Reshaping a minibinder against a BON domain

The chemical problem at this site is to cover exposed hydrophobic side chains while satisfying the charges and backbone groups among them. The target, a BON domain-containing protein from Gemmatimonadota, presents methionines and a leucine on a helical surface, beside strands that mix aliphatic and acidic residues and loops bearing arginines. All structures and outcomes here come from a computational model, so they are plausible but untested predictions.

Target sequence: MMTPRVLLQTAYLALVLTAAGCAPRPRPSALVDRSQDERIRREVEARLVSEPSVDASRVRVVVNGGEVQLQGAVRGMGALQCAMTNAQLVRGVRLVIDLLVLERGPATAQCLAPRPAQPAATGAARGR

Starting binder, 86 residues: GGGSSKDKYIYSESDIKFLLYRLFNQAYHELRKKGIKLSDKKKNKLKEKFVEYVKDNYKGMTEEDFRKKADKIKEIAKEIIKKEAQ

Predicted structure:
């Protein structure tokens, strides 16, 4: 006469409790390491401010996972190359993407950033 | 230099290739905002093909002439990228 109602409820509750375990688990949220991006942005900006050939107020620096985008405008090929070099020299930069408008200006410019010791490692790098 | 004939800088072949890489990258960035995306490998391979196909058309070009054609060159790059993404 006595039915084990408690056994049916305990089995059902155990299933429901396990199925309701939607607790957020800590996962590595990024395969892209962004922990250095703010430092990189600040250092690129500081380098551009220090260059006489580059109007840093016209250059926006966006960093995502060590990828640096340069946006805005520069005057002349010399300033363009100088801005690119300064961005590439910052530690942790994986890639520099040039999204600058190239305006009329000097084809060469003095650049305070040190020139590489003539490695032709990454394609069209040109040393003087 | 003071003269009326400044701005006649003639781009070298390496200057032209550099500028074509830039225009391709800018074209891709604009198309990416419209939802077009290529893997990095496909993008870089296509960029090399674009530059090699186009560079001889602009050999010996002045800074001014290249600047006047830059929009047309970027549109060519956009068409090539759109075709590859289909």
């Amino acid at each position: 006469m006595m039915t084990p109602r408690v056994l049916l409820q305990t089995a059902y509750l155990a299933l429901v409790l396990t199925a309701a375990g939607c607790a957020p688990r800590p996962r590595p949220s990024a395969l892209v390491d962004r922990s250095q991006d703010e430092r990189i942005r600040r250092e690129v900006e500081a380098r551009l401010v220090s260059e006489p050939s580059v109007d840093a107020s016209r250059v926006r620096v966006v960093v995502n996972g060590g990828e640096v985008q340069l946006q805005g405008a520069v005057r002349g090929m010399g300033a363009l190359q100088c801005a690119m070099t300064n961005a590439q020299l910052v530690r942790g930069v994986r890639l520099v993407i040039d999204l600058l408008v190239l305006e009329r200006g000097p084809a060469t410019a003095q650049c305070l950033a040190p020139r590489p010791a003539q490695p032709a490692a990454t394609g069209a790098a040109r040393g003087r | 230099g003071g003269g009326s004939s400044k701005d006649k800088y003639i781009y070298s072949e390496s200057d032209i290739k550099f500028l074509l890489y830039r225009l391709f990258n800018q074209a891709y960035h604009e198309l990416r905002k419209k939802g077009i995306k290529l893997s990095d490998k496909k993008k870089n391979k296509l960029k090399e093909k674009f530059v090699e196909y186009v560079k001889d058309n602009y050999k010996g070009m002045t800074e001014e002439d290249f600047r006047k054609k830059a929009d047309k060159i970027k549109e060519i790059a956009k068409e090539i990228i759109k075709k590859e993404a289909q």

At the outset, the binder's first helix lies against target Met77, Leu80, Asp98 and Leu99, while an N-terminal loop reaches Arg104 and Ala107. Each variant is compared with the parent, the best design so far. Swaps are always in the binder.

Asp7 to Tyr, Arg22 to Gln and Gln26 to Ile together are predicted to be deleterious. In the parent, loop residue Asp7 pairs with target Arg104. On the first helix, Arg22 forms a salt bridge with target Asp98 and hydrogen-bonds to the Leu100 backbone, while Gln26 grazes that strand. The variant cannot be placed reliably, perhaps because both charge pairs are removed.

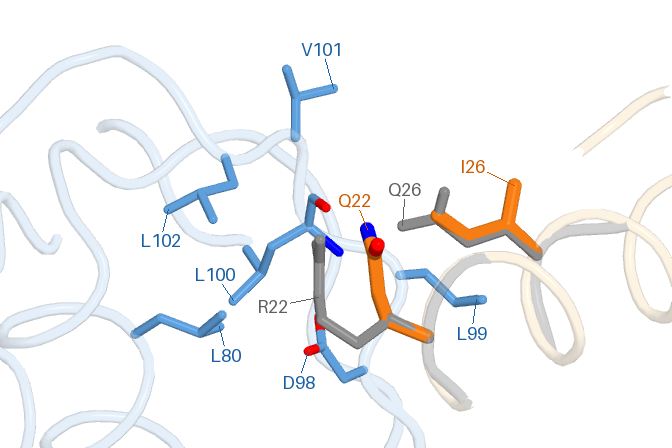
Arg22 to Gln and Gln26 to Ile are overlaid on the parent's pose near target Leu80, Asp98 and Leu100, with old side chains gray, new ones orange and target residues blue. Dashes in these pictures mark polar contacts in a single prediction; the text goes by what most predictions agree on, which may be fewer bonds.

Asp7 to Ser with Phe66 to Tyr comes out far ahead in the prediction and becomes the parent. Ser7 gives up the salt bridge to target Arg104, so that pairing appears dispensable. On the third helix, Tyr66 rests against target Leu102, where phenylalanine had no lasting contact, and binder Glu63 gains a hydrogen bond to the Gly105 backbone. Better seating of this helix may explain the gain, though neither swap is tested alone.

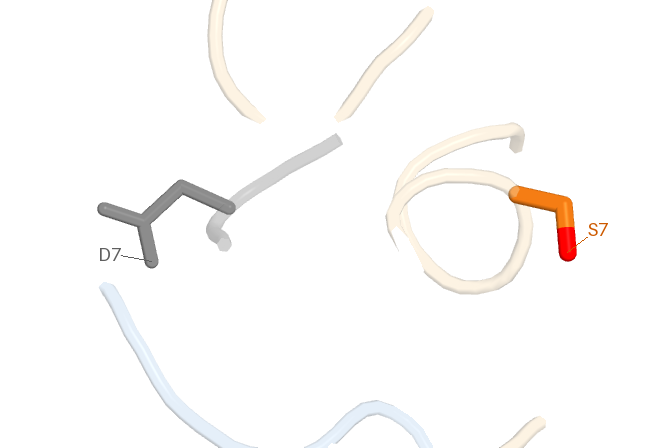
Asp7 to Ser is shown with the old binder overlaid on the new pose and no target residue close enough to draw.

Tyr11 to Leu with Phe18 to Tyr is predicted to be very harmful. The parent's Tyr11, in the loop, touches target Met77, and Phe18, on the first helix, nestles among Met77, Leu80 and Gln81. The variant has no dependable placement. A hydroxyl may be hard to bury in this largely greasy patch, but losing the ring at position 11 could also matter.

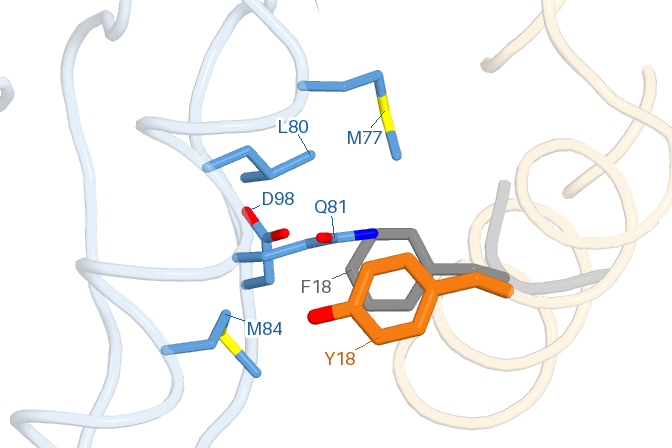
Phe18 to Tyr is shown beside target Met77, Leu80, Gln81 and Met84.

Asp15 to Met and His29 to Gln, both on the first helix, leave the design far behind in the prediction. Met15 touches target Met77 as aspartate did, but Gln29 meets Ile97 where histidine met Leu99, and the binder shifts. A flexible amide may be a poor cover for these aliphatic residues.

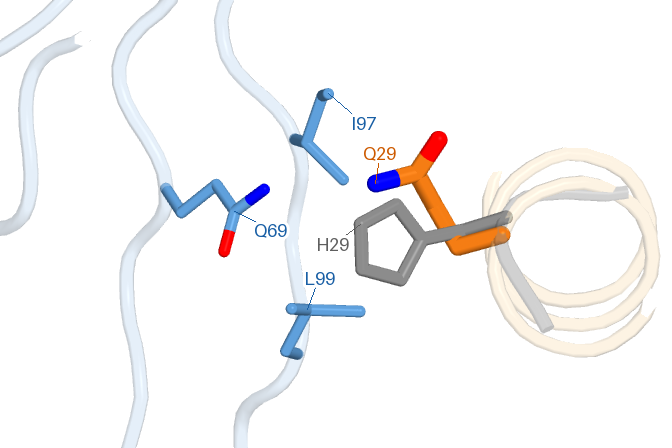
His29 to Gln is shown near target Gln69, Ile97 and Leu99.

His29 to Tyr with Lys74 to Ile is predicted to be strongly deleterious. Tyr29 keeps target Leu99, adds Ile97 and hydrogen-bonds to Gln69, while position 74, on the third helix, stays out of contact. Yet the binder moves and its Glu63 loses the bond to target Gly105. The larger ring may win local contacts at the expense of the overall fit.

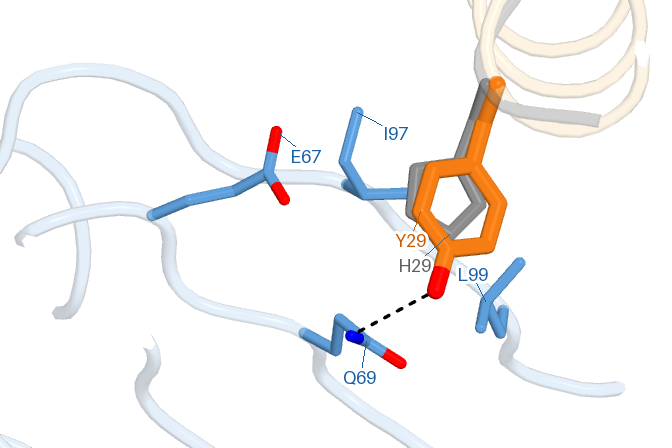
His29 to Tyr is shown near target Gln69, Ile97 and Leu99, with the old binder overlaid on the new pose.

Lys8 to Arg is predicted to be neutral, and the parent stays. This loop position keeps its charge and engages the target with neither side chain.

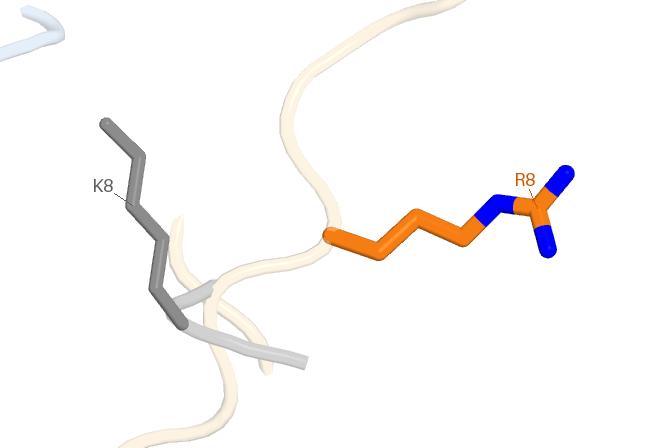
Lys8 to Arg is shown with the old binder overlaid on the new pose and no target residue in range.

For Gln26 to Arg, the prediction is harmful. Gln26 in this parent hydrogen-bonds to the backbone of target Asp98. Arginine preserves that bond, adds a salt bridge to Asp98 and touches Leu99, so the contacts do not explain the loss. One possibility is competition with binder Arg22 for the same carboxylate.

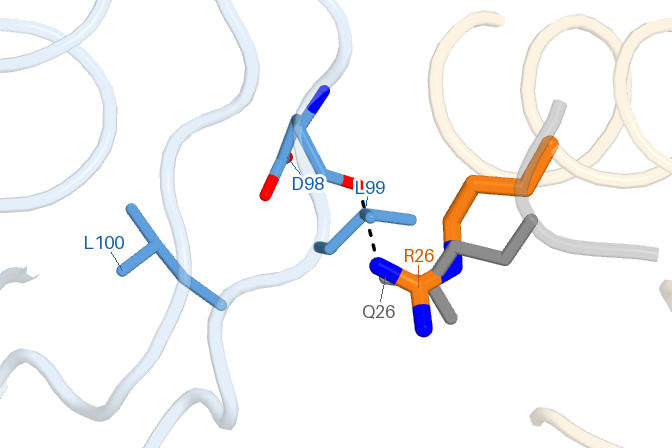
Gln26 to Arg is shown beside target Asp98, Leu99 and Leu100.

Lys43 to Phe, on the second helix, is predicted to be beneficial and is carried forward. Neither side chain holds a steady target contact here, so the effect seems indirect. Binder Asp15 gains a hydrogen bond to target Gln81, Phe18 reaches Met84 and Glu64 pairs with Arg104, while the bond from Glu63 to Gly105 disappears.

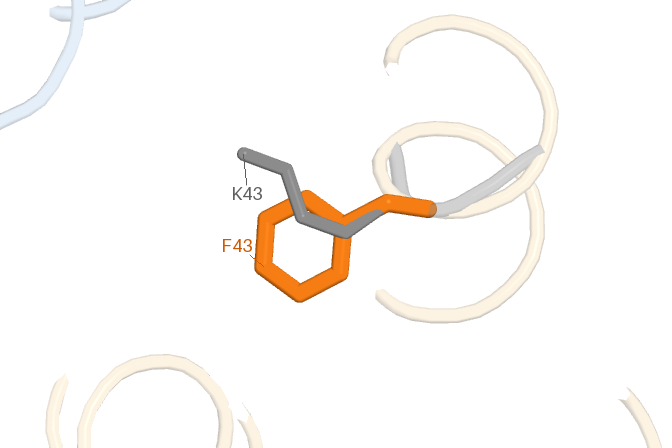
Lys43 to Phe is shown with the old binder overlaid on the new pose and no target residue near enough to draw.

Lys6 to Glu comes out level in the prediction and is not kept. This loop position stays clear of the target with either charge. Binder Glu64 loses its salt bridge to target Arg104, apparently at little cost.

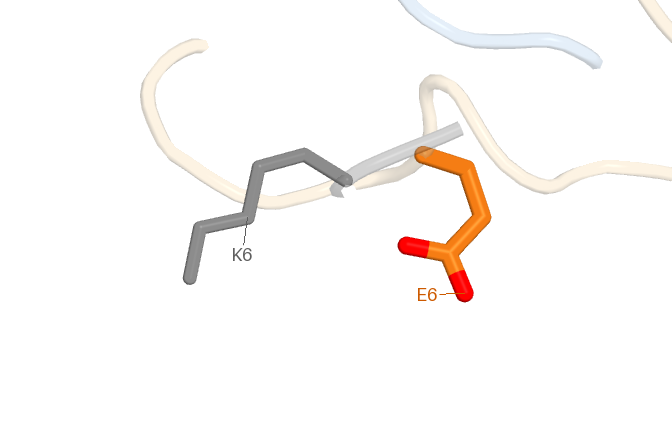
Lys6 to Glu appears with the old binder overlaid on the new pose and no target residue nearby.

Combining Phe18 to Tyr, Lys47 to Val and Glu63 to Thr is predicted to be highly deleterious. In the parent, Lys47 on the second helix has no regular target partner, and Glu63 only brushes target Glu103 and Arg104, whereas Phe18 is deeply engaged. With the variant's placement uncertain, the added hydroxyl is again a suspect, though never isolated.

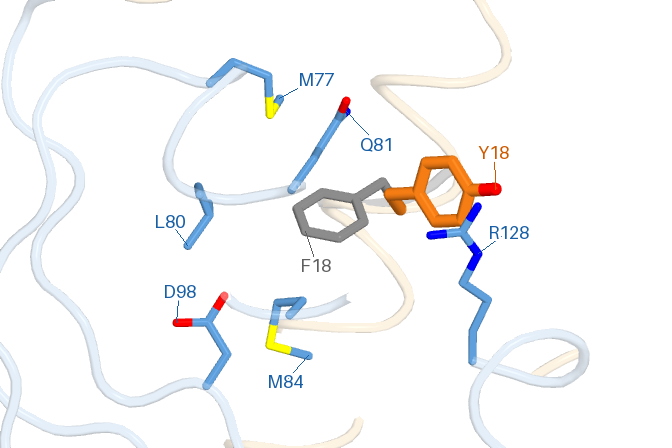
Phe18 to Tyr is overlaid on the parent's pose near target Met77, Leu80, Gln81 and Met84.

Tyr9 to Thr with Arg67 to Phe falls far behind in the prediction. In the loop, threonine loses the contact tyrosine made with target Ala107. On the third helix, Phe67 lies along target Leu102, Glu103 and Arg104 and removes a close approach of positive charges, but cannot make arginine's hydrogen bond to the Leu102 backbone. Either loss could outweigh the new packing.

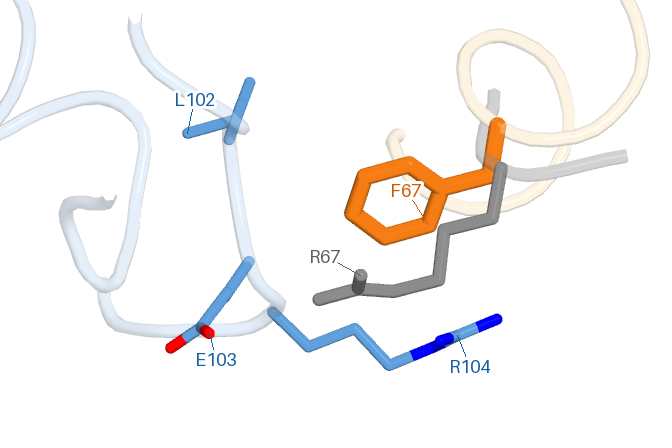
Arg67 to Phe is shown beside target Leu102, Glu103 and Arg104.

Ser5 to Tyr, His29 to Leu and Asp40 to Glu are together predicted to be helpful, giving a new parent. Tyr5, in the loop, reaches target Gly105, where serine had no steady partner. Leu29 covers target Ile97 and Leu99 as histidine now did, plausibly with a better hydrophobic match. Glu40, on the second helix, retains the salt bridge to target Arg94, and binder Asn25 gains contact with Ile97. The credit cannot be divided.

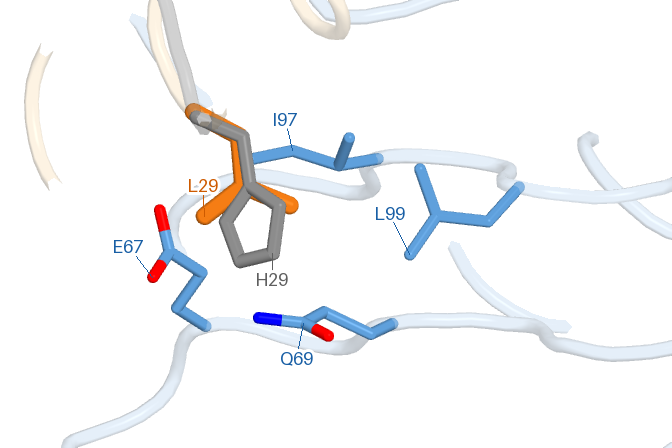
His29 to Leu is shown near target Glu67, Gln69, Ile97 and Leu99.

Ser7 to Tyr with Arg22 to Glu is predicted to be severely harmful. Ser7 only skims target Arg104, but Arg22 touches Leu80 and bonds to Asp98 and the Leu100 backbone. Glutamate cannot donate that hydrogen bond and would face a like charge, which may be why no reliable binding arrangement emerges. Both variants replacing Arg22 also introduce Tyr7, however, so the causes are entangled.

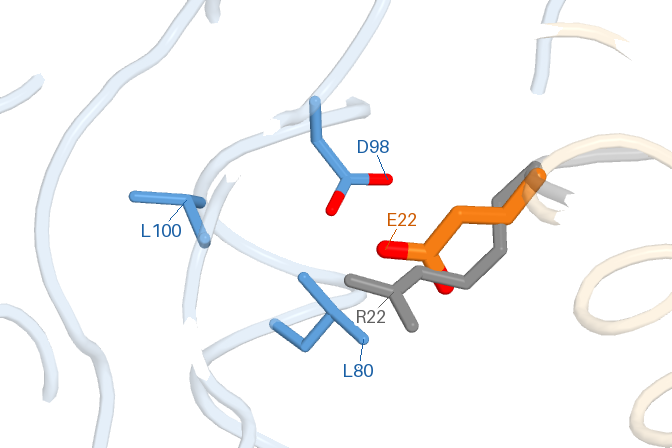
Arg22 to Glu is overlaid on the parent's pose near target Leu80, Asp98 and Leu100.

Leu19 to Ile with Glu48 to Gln is predicted to be harmless, without displacing the parent. Either aliphatic side chain reaches target Met77 from the first helix, and position 48, on the second, remains unengaged. Binder Asp15 and Arg22 lose some packing against target Met77 and Asp98, respectively.

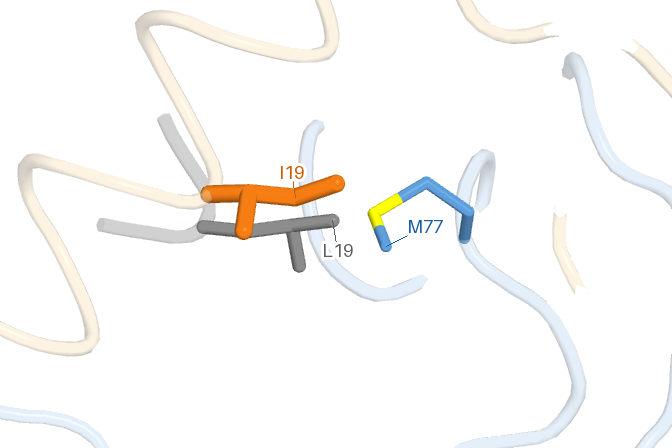
Leu19 to Ile is shown beside target Met77.

Asp15 to Thr with Tyr21 to Arg comes out ahead in the prediction, and both are kept. Thr15 preserves the contact with target Met77 and the hydrogen bond to Gln81, perhaps more comfortably without a charge beside methionine. Position 21, also on the first helix, has no steady target contact either way, though it could contribute indirectly. Binder Arg22 loses its packing against target Asp98 but keeps the salt bridge.

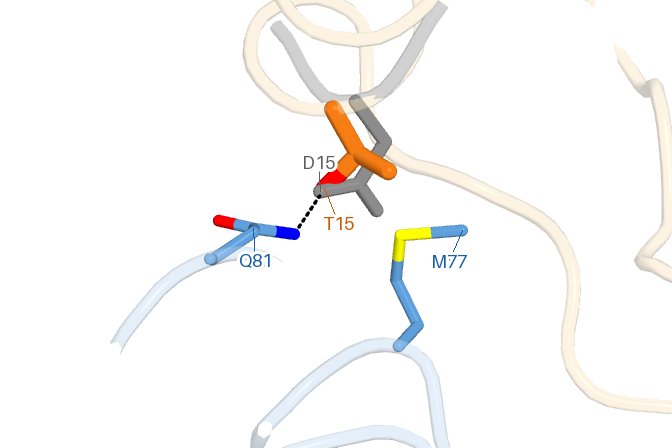
Asp15 to Thr is shown beside target Met77 and Gln81.

Tyr11 to Phe with Lys47 to Glu is predicted to be very deleterious. In the parent, Tyr11 leans on target Met77 and Lys47 lightly touches Leu95. The variant's position on the target is unresolved, and these contacts do not reveal whether the missing hydroxyl or the reversed charge is responsible.

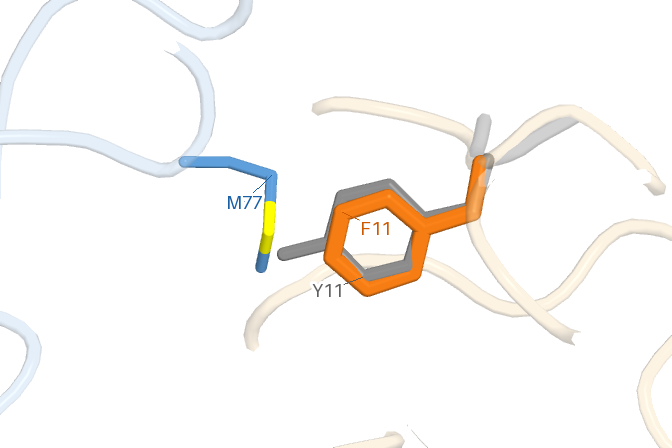
Tyr11 to Phe is overlaid on the parent's pose beside target Met77.

The best design overall carries Tyr5, Ser7, Thr15, Arg21, Leu29, Glu40, Phe43 and Tyr66. It comes out far ahead of the start in the prediction, with a confidently modelled interface in which Phe43 now touches target Leu95.

Final binder: GGGSYKSKYIYSESTIKFLLRRLFNQAYLELRKKGIKLSEKKFNKLKEKFVEYVKDNYKGMTEEDYRKKADKIKEIAKEIIKKEAQ

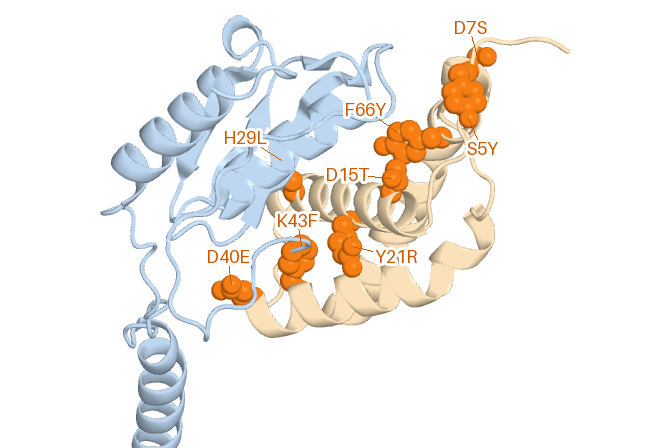
The final complex shows the target in pale blue and the binder in pale orange, with side chains that differ from the start as orange spheres.

The predictions favor a binder that covers the target's Met77, Leu80 and Met84 patch with Phe18, flanked by Tyr11 and leucine or isoleucine at 19, with a small polar residue at 15 bonding to target Gln81. Along the target's strands, they favor Arg22 at Asp98, backbone hydrogen bonds from Asn25, Gln26 and Arg67, Leu29 over Ile97 and Leu99, and Tyr66 against Leu102. At the edges, the best design sets an acid at 40 against target Arg94, Arg32 against Glu67 and Tyr9 against Ala107, and has Phe43 on its second helix.

Arginine at binder position 26 is disfavored on its own. On evidence from combined swaps, the predictions also argue against tyrosine at 18, glutamine or tyrosine at 29, and replacing Tyr11 or Arg22. Extra contacts alone do not ensure a better predicted design, particularly when the binder shifts to make them.